# Designing a minibinder against a DUF2283 protein

Our target is a DUF2283 domain-containing protein from unclassified Candidatus Micrarchaeota.

Target sequence: MVLVKYDEESDGFYASVSDKKAFLTIELSHRIGVDVSQDKHVVGVEILDASKVLSDLFGRVIPRARIKHVLCSISEKDEIYVKFELGKDRVSMAIPRLYKSPLLQVHC

Starting binder: MRFSIRFKDKNGEEVRFILERVGEKELRIYFDAKDVKLTREHLEALIDYLKEEGIEKARLIIIR

Computed backbone of the complex, before any changes:
Amino acid sequence: MVLVKYDEESDGFYASVSDKKAFLTIELSHRIGVDVSQDKHVVGVEILDASKVLSDLFGRVIPRARIKHVLCSISEKDEIYVKFELGKDRVSMAIPRLYKSPLLQVHC
Amino acid sequence: MRFSIRFKDKNGEEVRFILERVGEKELRIYFDAKDVKLTREHLEALIDYLKEEGIEKARLIIIR
Repeated sequence: MVLVKYDEESDGFYASVSDKKAFLTIELSHRIGVDVSQDKHVVGVEILDASKVLSDLFGRVIPRARIKHVLCSISEKDEIYVKFELGKDRVSMAIPRLYKSPLLQVHC
Repeated sequence: MRFSIRFKDKNGEEVRFILERVGEKELRIYFDAKDVKLTREHLEALIDYLKEEGIEKARLIIIR
């Protein structure tokens, strides 16, 4: 279950996957971080300047007042995908891959 | 203070992390992604290392 928290004043968006403690935060960019627990599972995804990031993903301006209505889901099977939905629009981003080892490519 | 550590994966791909202490049990870590992709095996080794060193929190910054 993914729980979304959005602070309109700071424009901070957090998608929580579990209540485990974040141990390592992987900063994918200035605005995007992935929290990982000591047992090596995704805890959540943080997005700063979220209205700007999400507007860029959706290809149109999304005001801060509407960000709280954005639905989020997260997949961490072979790679981390974050899917966002707002009304009829659906977009996704791949968190730059936490690849399972190149060994998976060798097993084909 | 900065120092570096290196991990090789099974295929011989070596990555280097630069570690900087920012608190008693907190590190900031840098990785340059220009020439080498960071794999899950590398990240898991980093996490195991941090646990063995008694680190409680870290932030990995990926530089391109």

All the structures and binding effects we discuss are computed predictions, not laboratory measurements.

## Trial 1: Positions 48 and 50

We begin in the binder's helix with Asp48 to Gly and Leu50 to Ala. Asp48 forms a salt bridge with target Lys40, and Leu50 rests against target Phe23.

The modelled interaction gets much weaker. Ala50 still reaches Phe23, but the bridge disappears and the binder shifts. Lost charge pairing, a floppier helix and less hydrophobic bulk could all contribute. The starting design remains the parent, the running best on which we build.

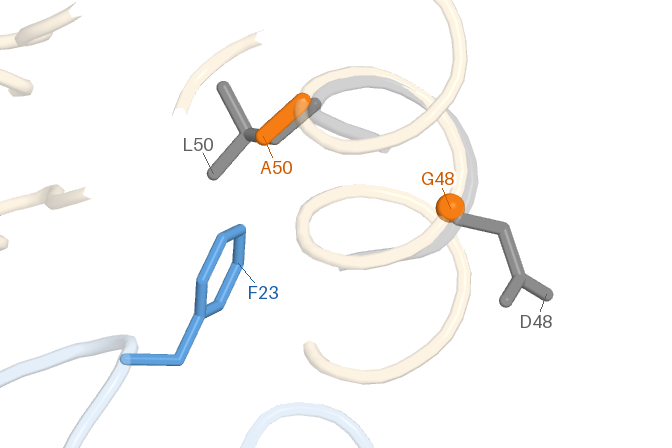
Leu50 to Ala and Asp48 to Gly near target Phe23, with the old binder overlaid on the new pose, old side chains gray, new ones orange and target residues blue. These views use one predicted model apiece and draw its polar contacts as dashes; the text counts only contacts that most of the models share.

## Trial 2: Positions 41 and 46

Next come Glu41 to Gly and Leu46 to Pro. Glu41 hydrogen-bonds to target Ser101, while Leu46 grazes target Leu24.

This pair is predicted to be severely damaging, and the binder can no longer be placed reliably. Glycine and proline both tend to destabilize helices, which is the likely trouble.

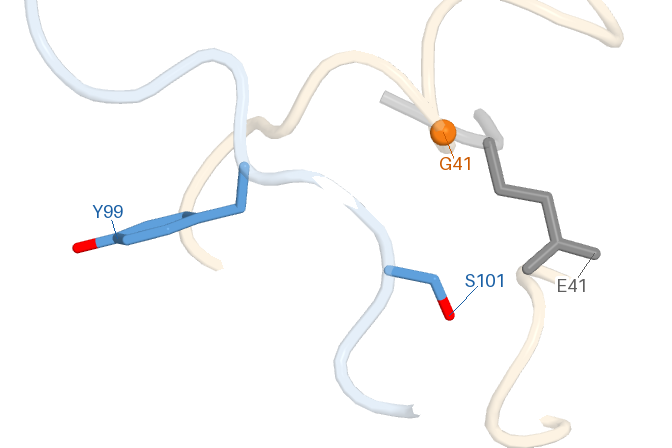
Glu41 to Gly, overlaid on the parent's pose, with target Tyr99 and Ser101.

## Trial 3: Positions 56 and 60

Now take Glu56 to Lys and Leu60 to Val. Glu56, in a loop, brushes target Phe23. Leu60, in the binder's fourth strand, pairs its backbone with target Thr25 and Glu27 and leans on target Ile26.

The modelled interface deteriorates. Val60 keeps the backbone bonds but, in a shifted pose, meets target Leu24 instead of Ile26. Valine may be too short here.

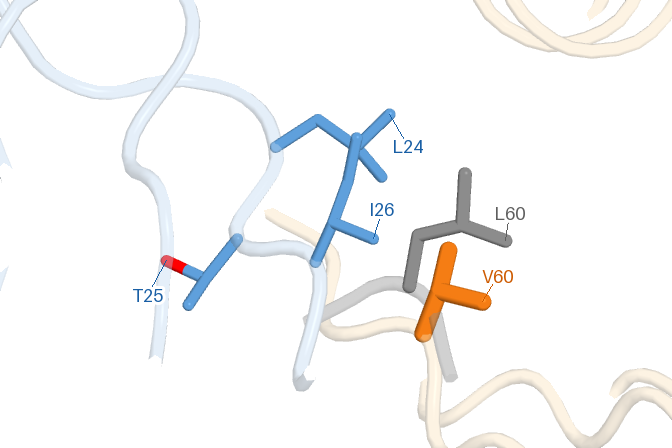
Leu60 to Val beside target Leu24, Thr25 and Ile26.

## Trial 4: Positions 47 and 55

What about Ile47 to Val and Ile55 to Val? From the helix, Ile47 contacts target Phe23, Leu24 and Lys40; loop residue Ile55 skims target Phe23 and Gln38.

The replacements are predicted to be tolerated, with no real gain, so the parent stays. The binder shifts and Val47 trades Leu24 for Gln38, suggesting that this patch accommodates a smaller hydrophobic group.

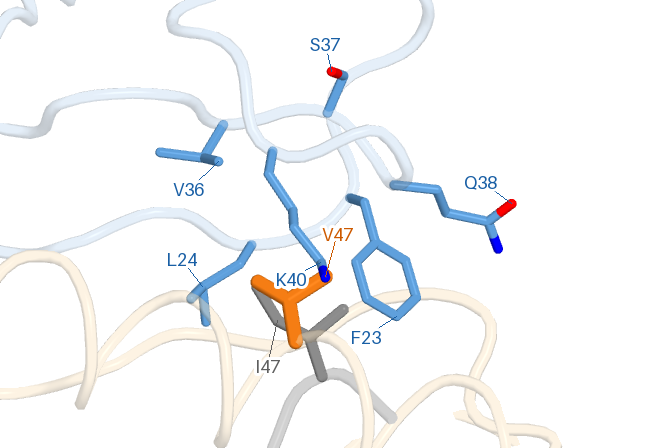
Ile47 to Val among target Phe23, Leu24, Gln38 and Lys40.

## Trial 5: Positions 40 and 44

Here we have Arg40 to Lys and Glu44 to Gln, both helical. Binder Arg40 hydrogen-bonds to the backbone of target Lys40 and touches target Tyr99 and Lys100. Glu44 lies against target Lys40.

The modelled interaction gets weaker. Gln44 keeps its contact, but the pose moves and the new lysine bonds to the backbone of target Lys77 instead. Either replacement could be responsible.

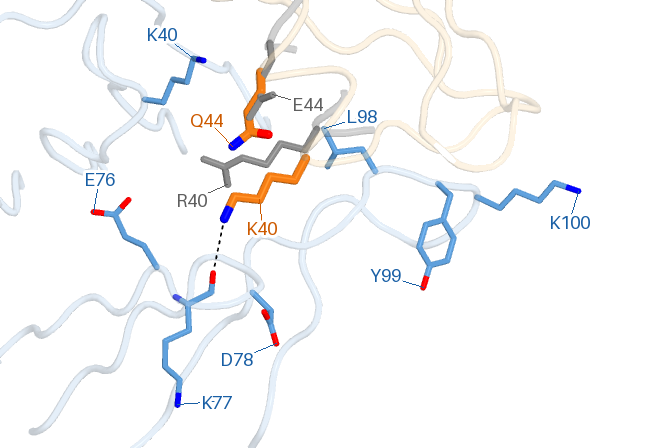
Arg40 to Lys and Glu44 to Gln, with target Lys40, Lys77, Tyr99 and Lys100.

## Trial 6: Positions 41 and 44

Staying on the helix, we try Glu41 to Asp and Glu44 to Phe. These glutamates contact target Ser101 and Lys40, respectively.

The modelled interface is about as good as before, and we keep the parent. Asp41 has no stable partner, while Phe44 still lies against target Lys40. The Ser101 hydrogen bond therefore looks dispensable.

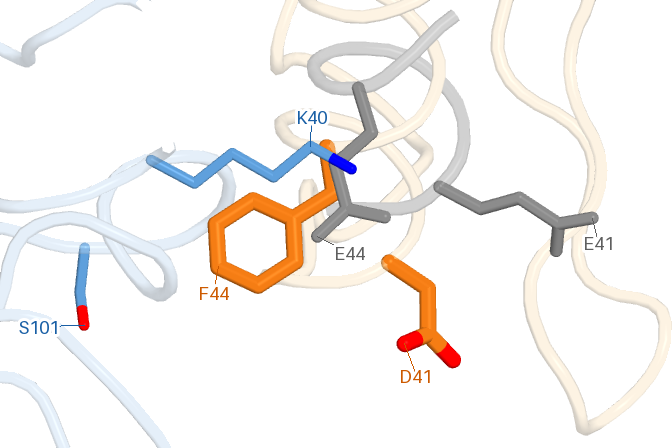
Glu44 to Phe and Glu41 to Asp, with target Lys40 and Ser101.

## Trial 7: Positions 38 and 44

Consider Leu38 to Phe with Glu44 to Asp. Loop residue Leu38 only just reaches target Arg97, and Glu44 sits against target Lys40.

The modelled interaction gets stronger, making this our new parent. The binder shifts, Asp44 retains the lysine contact, and Phe38 finds no consistent partner. These contacts do not explain the gain.

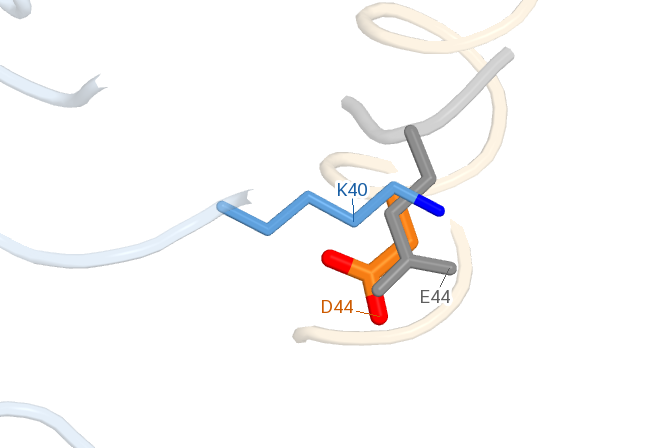
Glu44 to Asp beside target Lys40.

## Trial 8: Positions 40 and 61

Our next pair is Arg40 to Asn and Ile61 to Thr. Binder Arg40 bonds to the backbone of target Lys40; strand residue Ile61 touches target Glu27.

Together they are predicted to be damaging. Asn40 moves against target Tyr99 and Ser101, and Thr61 hydrogen-bonds to Glu27. Binder Asp44 takes over Asp48's salt bridge. The new polar contacts may not repay the lost backbone bond.

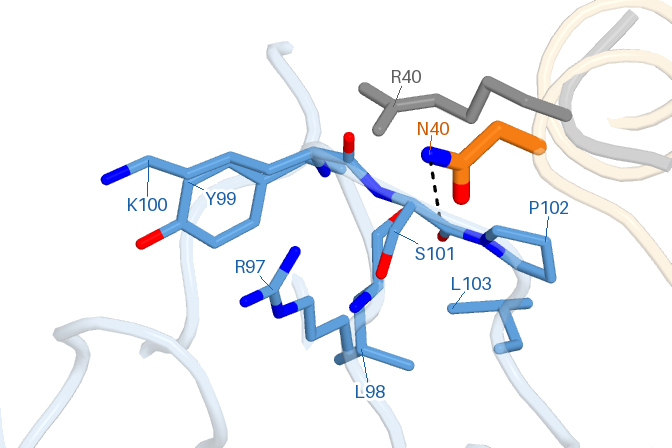
Arg40 to Asn near target Tyr99 and Ser101, with the old binder overlaid on the new pose.

## Trial 9: Positions 40 and 51

Now Arg40 to Lys comes with Lys51 to Ile. Arg40 holds the backbone of target Lys40, while Lys51, further along the helix, contacts target Phe23 and Gln38.

The modelled interface improves, and both replacements enter the parent. Binder Lys40 keeps that bond, pairs its backbone with target Asp78 and touches target Ile80. Binder Lys37 gains a salt bridge to target Glu79, and binder Phe31 meets target Pro96. Ile51 keeps both neighbors and may suit the aromatic ring better. The same lysine replacement featured in trial 5's setback, so context seems to matter.

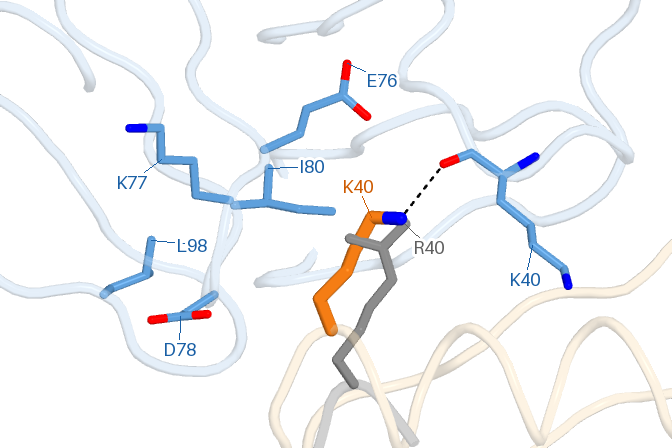
Arg40 to Lys among target Lys40, Asp78 and Ile80.

## Trial 10: Positions 56 and 62

We turn to Glu56 to Val and Ile62 to Lys. Glu56 lightly touches target Phe23. Strand residue Ile62 nestles against target Ile26, Leu28 and Pro96 and pairs its backbone with target Glu27.

The modelled interaction becomes far weaker, with no trustworthy bound arrangement. Putting a charge into that hydrophobic cluster is the probable cause, though it is not tested alone.

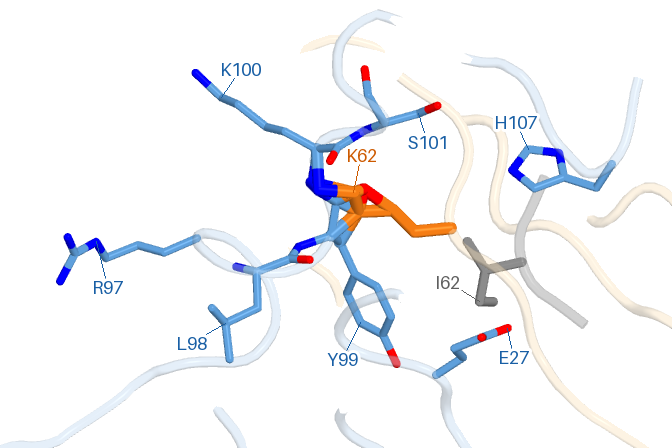
Ile62 to Lys, with target Glu27, Arg97 and Leu98.

## Trial 11: Positions 40 and 60

Next are Lys40 to Arg and Leu60 to Phe. Binder Lys40 engages target Lys40, Asp78 and Ile80; Leu60 covers target Ile26.

Here the modelled interface deteriorates. Phe60 keeps the strand pairing and adds target Leu24. Arg40 bonds to the backbones of target Lys40 and Glu76, but the contacts with target Asp78, Glu79 and Ile80 go. Their loss may explain the result, as might crowding by phenylalanine.

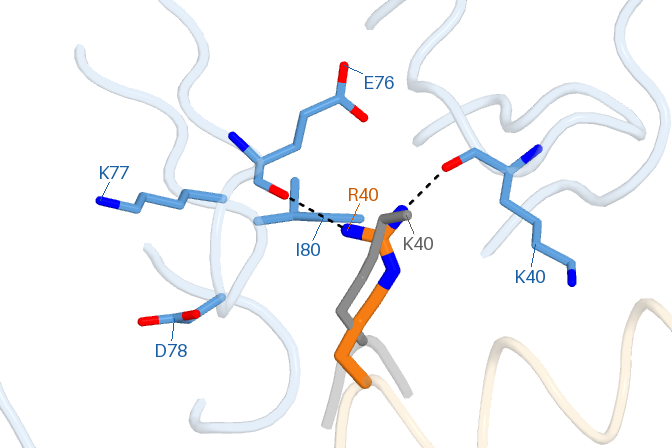
Lys40 to Arg among target Lys40, Glu76, Asp78 and Ile80.

## Trial 12: Positions 34 and 58

Take Lys34 to Glu with Ala58 to Met. Loop residue Lys34 grazes target Arg97, and strand residue Ala58 makes backbone bonds with target Phe23 and Thr25.

The combination is predicted to be highly damaging. Met58 keeps those bonds and reaches target Leu24, while Glu34 has no lasting contact. Binder Lys40 lets go of target Ile80, and binder Arg64 of target Leu28. Extra bulk at 58 may disturb the fit, or the charge reversal may unsettle the loop.

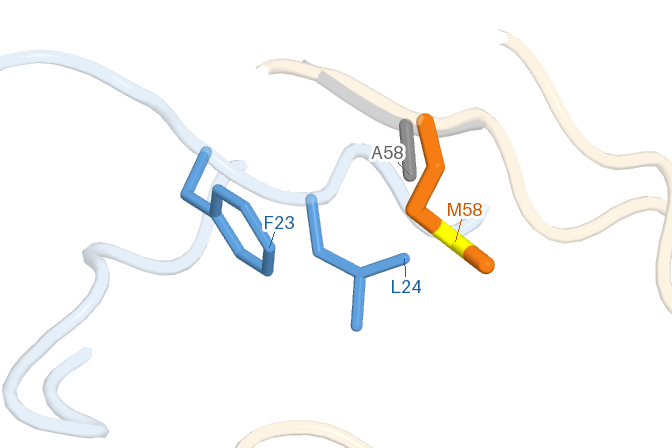
Ala58 to Met beside target Phe23 and Leu24.

## Trial 13: Positions 35 and 50

What happens with Asp35 to Met and Leu50 to Thr? Asp35, in a loop, brushes target Arg97; Leu50 rests on target Phe23.

The modelled interaction weakens sharply. Thr50 still meets Phe23, Met35 has no stable partner, and binder residues 31, 37 and 38 all leave target Pro96. As in trial 1, shrinking Leu50 may be costly, but so may altering the loop.

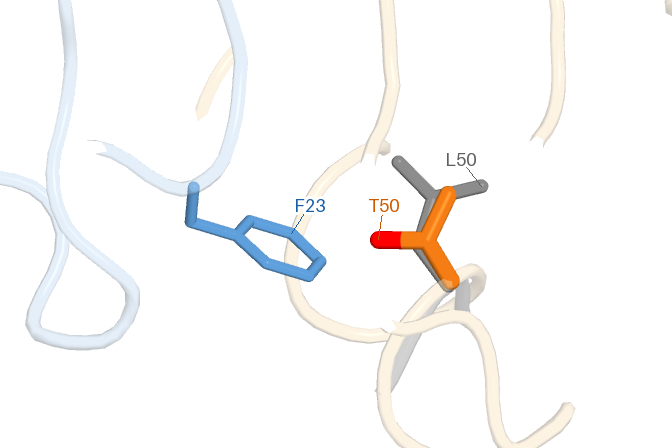
Leu50 to Thr near target Phe23, with the old binder overlaid on the new pose.

## Trial 14: Positions 60 and 64

Now we try Leu60 to Ile and Arg64 to Glu. Leu60 covers target Ile26; the terminal Arg64 bonds to the backbone of target Leu28 and touches target Leu98.

The modelled interaction is essentially unchanged, so the parent stands. Ile60 preserves the pairing and the Ile26 contact and adds target Leu24, while Glu64 disengages. Either both changes are minor or they cancel.

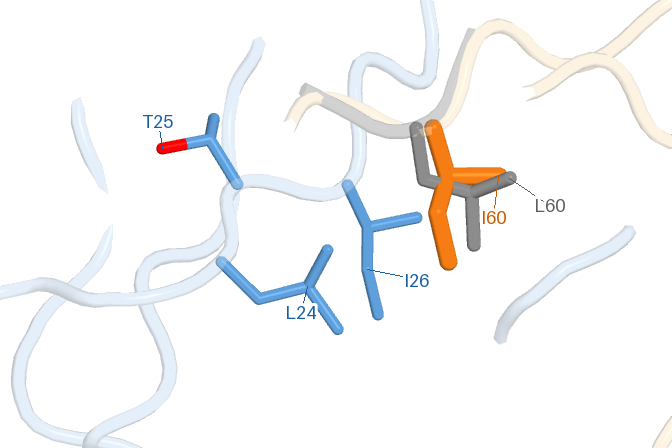
Leu60 to Ile beside target Leu24, Thr25 and Ile26.

## Trial 15: Positions 35 and 40

Here come Asp35 to Trp and Lys40 to Glu. Asp35 skims target Arg97, and binder Lys40 holds target Lys40, Asp78 and Ile80.

The modelled interface deteriorates badly. Trp35 finds no regular partner, and in the shifted pose Glu40 touches only target Tyr99. Repulsion from the target's acidic loop, with Glu76, Asp78 and Glu79, plausibly contributes.

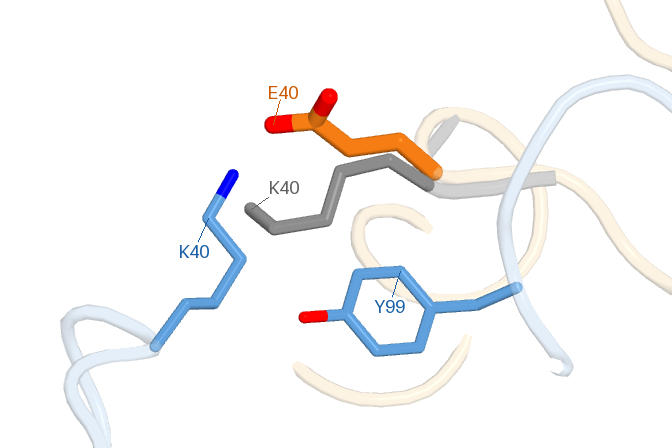
Lys40 to Glu near target Lys40 and Tyr99, with the old binder overlaid on the new pose.

## Trial 16: Positions 35 and 38

Consider Asp35 to Tyr and Phe38 to Ile. Asp35 is marginally in contact with target Arg97; in this parent, Phe38 lies against target Ile95 and Pro96.

We get a weaker modelled interaction. Ile38 retains only Pro96, Tyr35 makes no persistent contact, and binder Lys37 loses its salt bridge. Binder Phe31 leaves Pro96, as in every trial replacing Asp35, hinting that the aspartate supports the loop's shape.

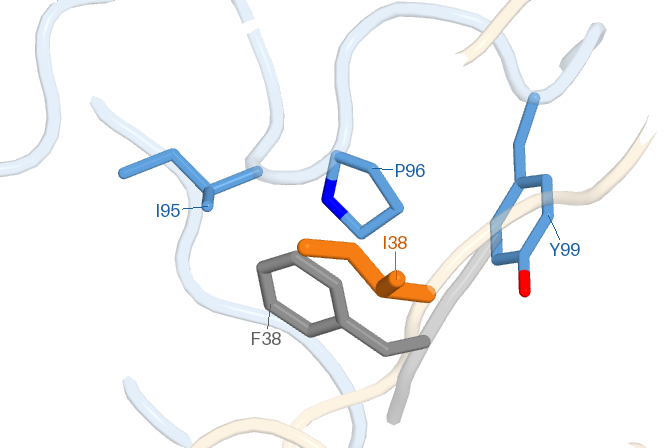
Phe38 to Ile, with target Ile95, Pro96 and Tyr99.

## Trial 17: Positions 39 and 64

We move to Thr39 to Ser and Arg64 to Gln. Loop residue Thr39 grazes target Asp78; Arg64 engages target Leu28 and Leu98.

The pair is predicted to be advantageous, and both are kept. Ser39 still grazes Asp78, while Gln64 retains the bond to Leu28's backbone but loses Leu98. Binder Ile62 adds packing against target Glu27. The strand may settle better, but the contacts offer no clear explanation.

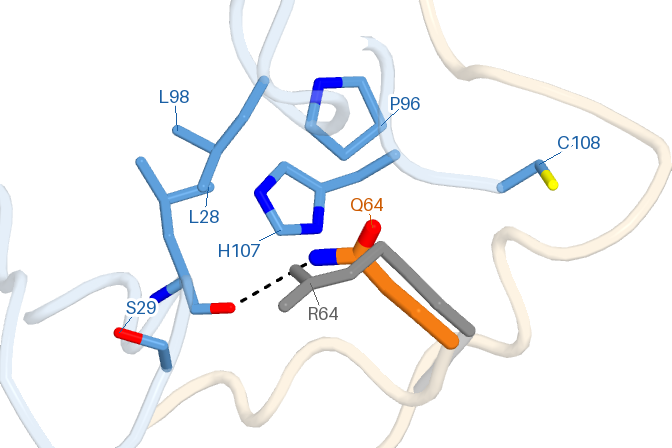
Arg64 to Gln near target Leu28, Ser29 and Leu98.

## What this target wants

Our best design is: MRFSIRFKDKNGEEVRFILERVGEKELRIYFDAKDVKFSKEHLDALIDYLIEEGIEKARLIIIQ

It carries Leu38 to Phe, Thr39 to Ser, Arg40 to Lys, Glu44 to Asp, Lys51 to Ile and Arg64 to Gln, and its modelled interaction is far stronger than the starting binder's.

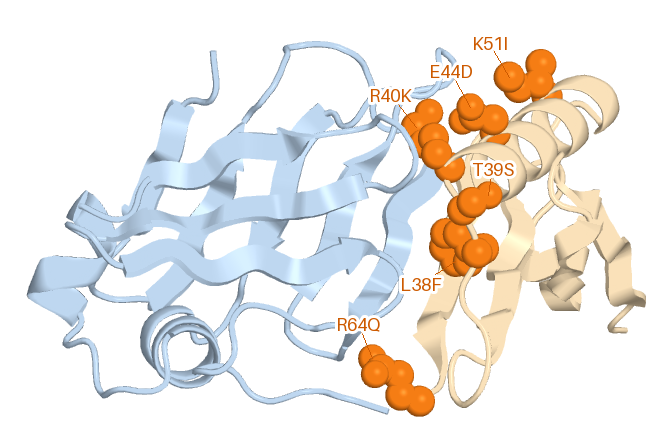
The final complex, with the target pale blue, the binder pale orange and the replaced side chains as orange spheres.

Because replacements come in pairs, our lessons about single positions are inferences. The predictions favor a binder strand whose residues 58, 60 and 62 pair with the backbone of target Phe23, Thr25 and Glu27. That strand does best with a small residue at 58, leucine or isoleucine at 60 and a hydrophobic one at 62. Alongside it, they favor hydrophobic helix residues at 47, 50 and 51 around target Phe23, with Asp48 facing target Lys40.

They also favor a second patch, where binder Lys37 and Lys40 meet the target's acidic loop and binder Phe31 and Phe38 cover target Pro96. They argue against helix breakers, an acid at binder position 40, a charge at 62, shrinking Leu50, and trading Asp35 for a bulky hydrophobic residue, however little it touches the target.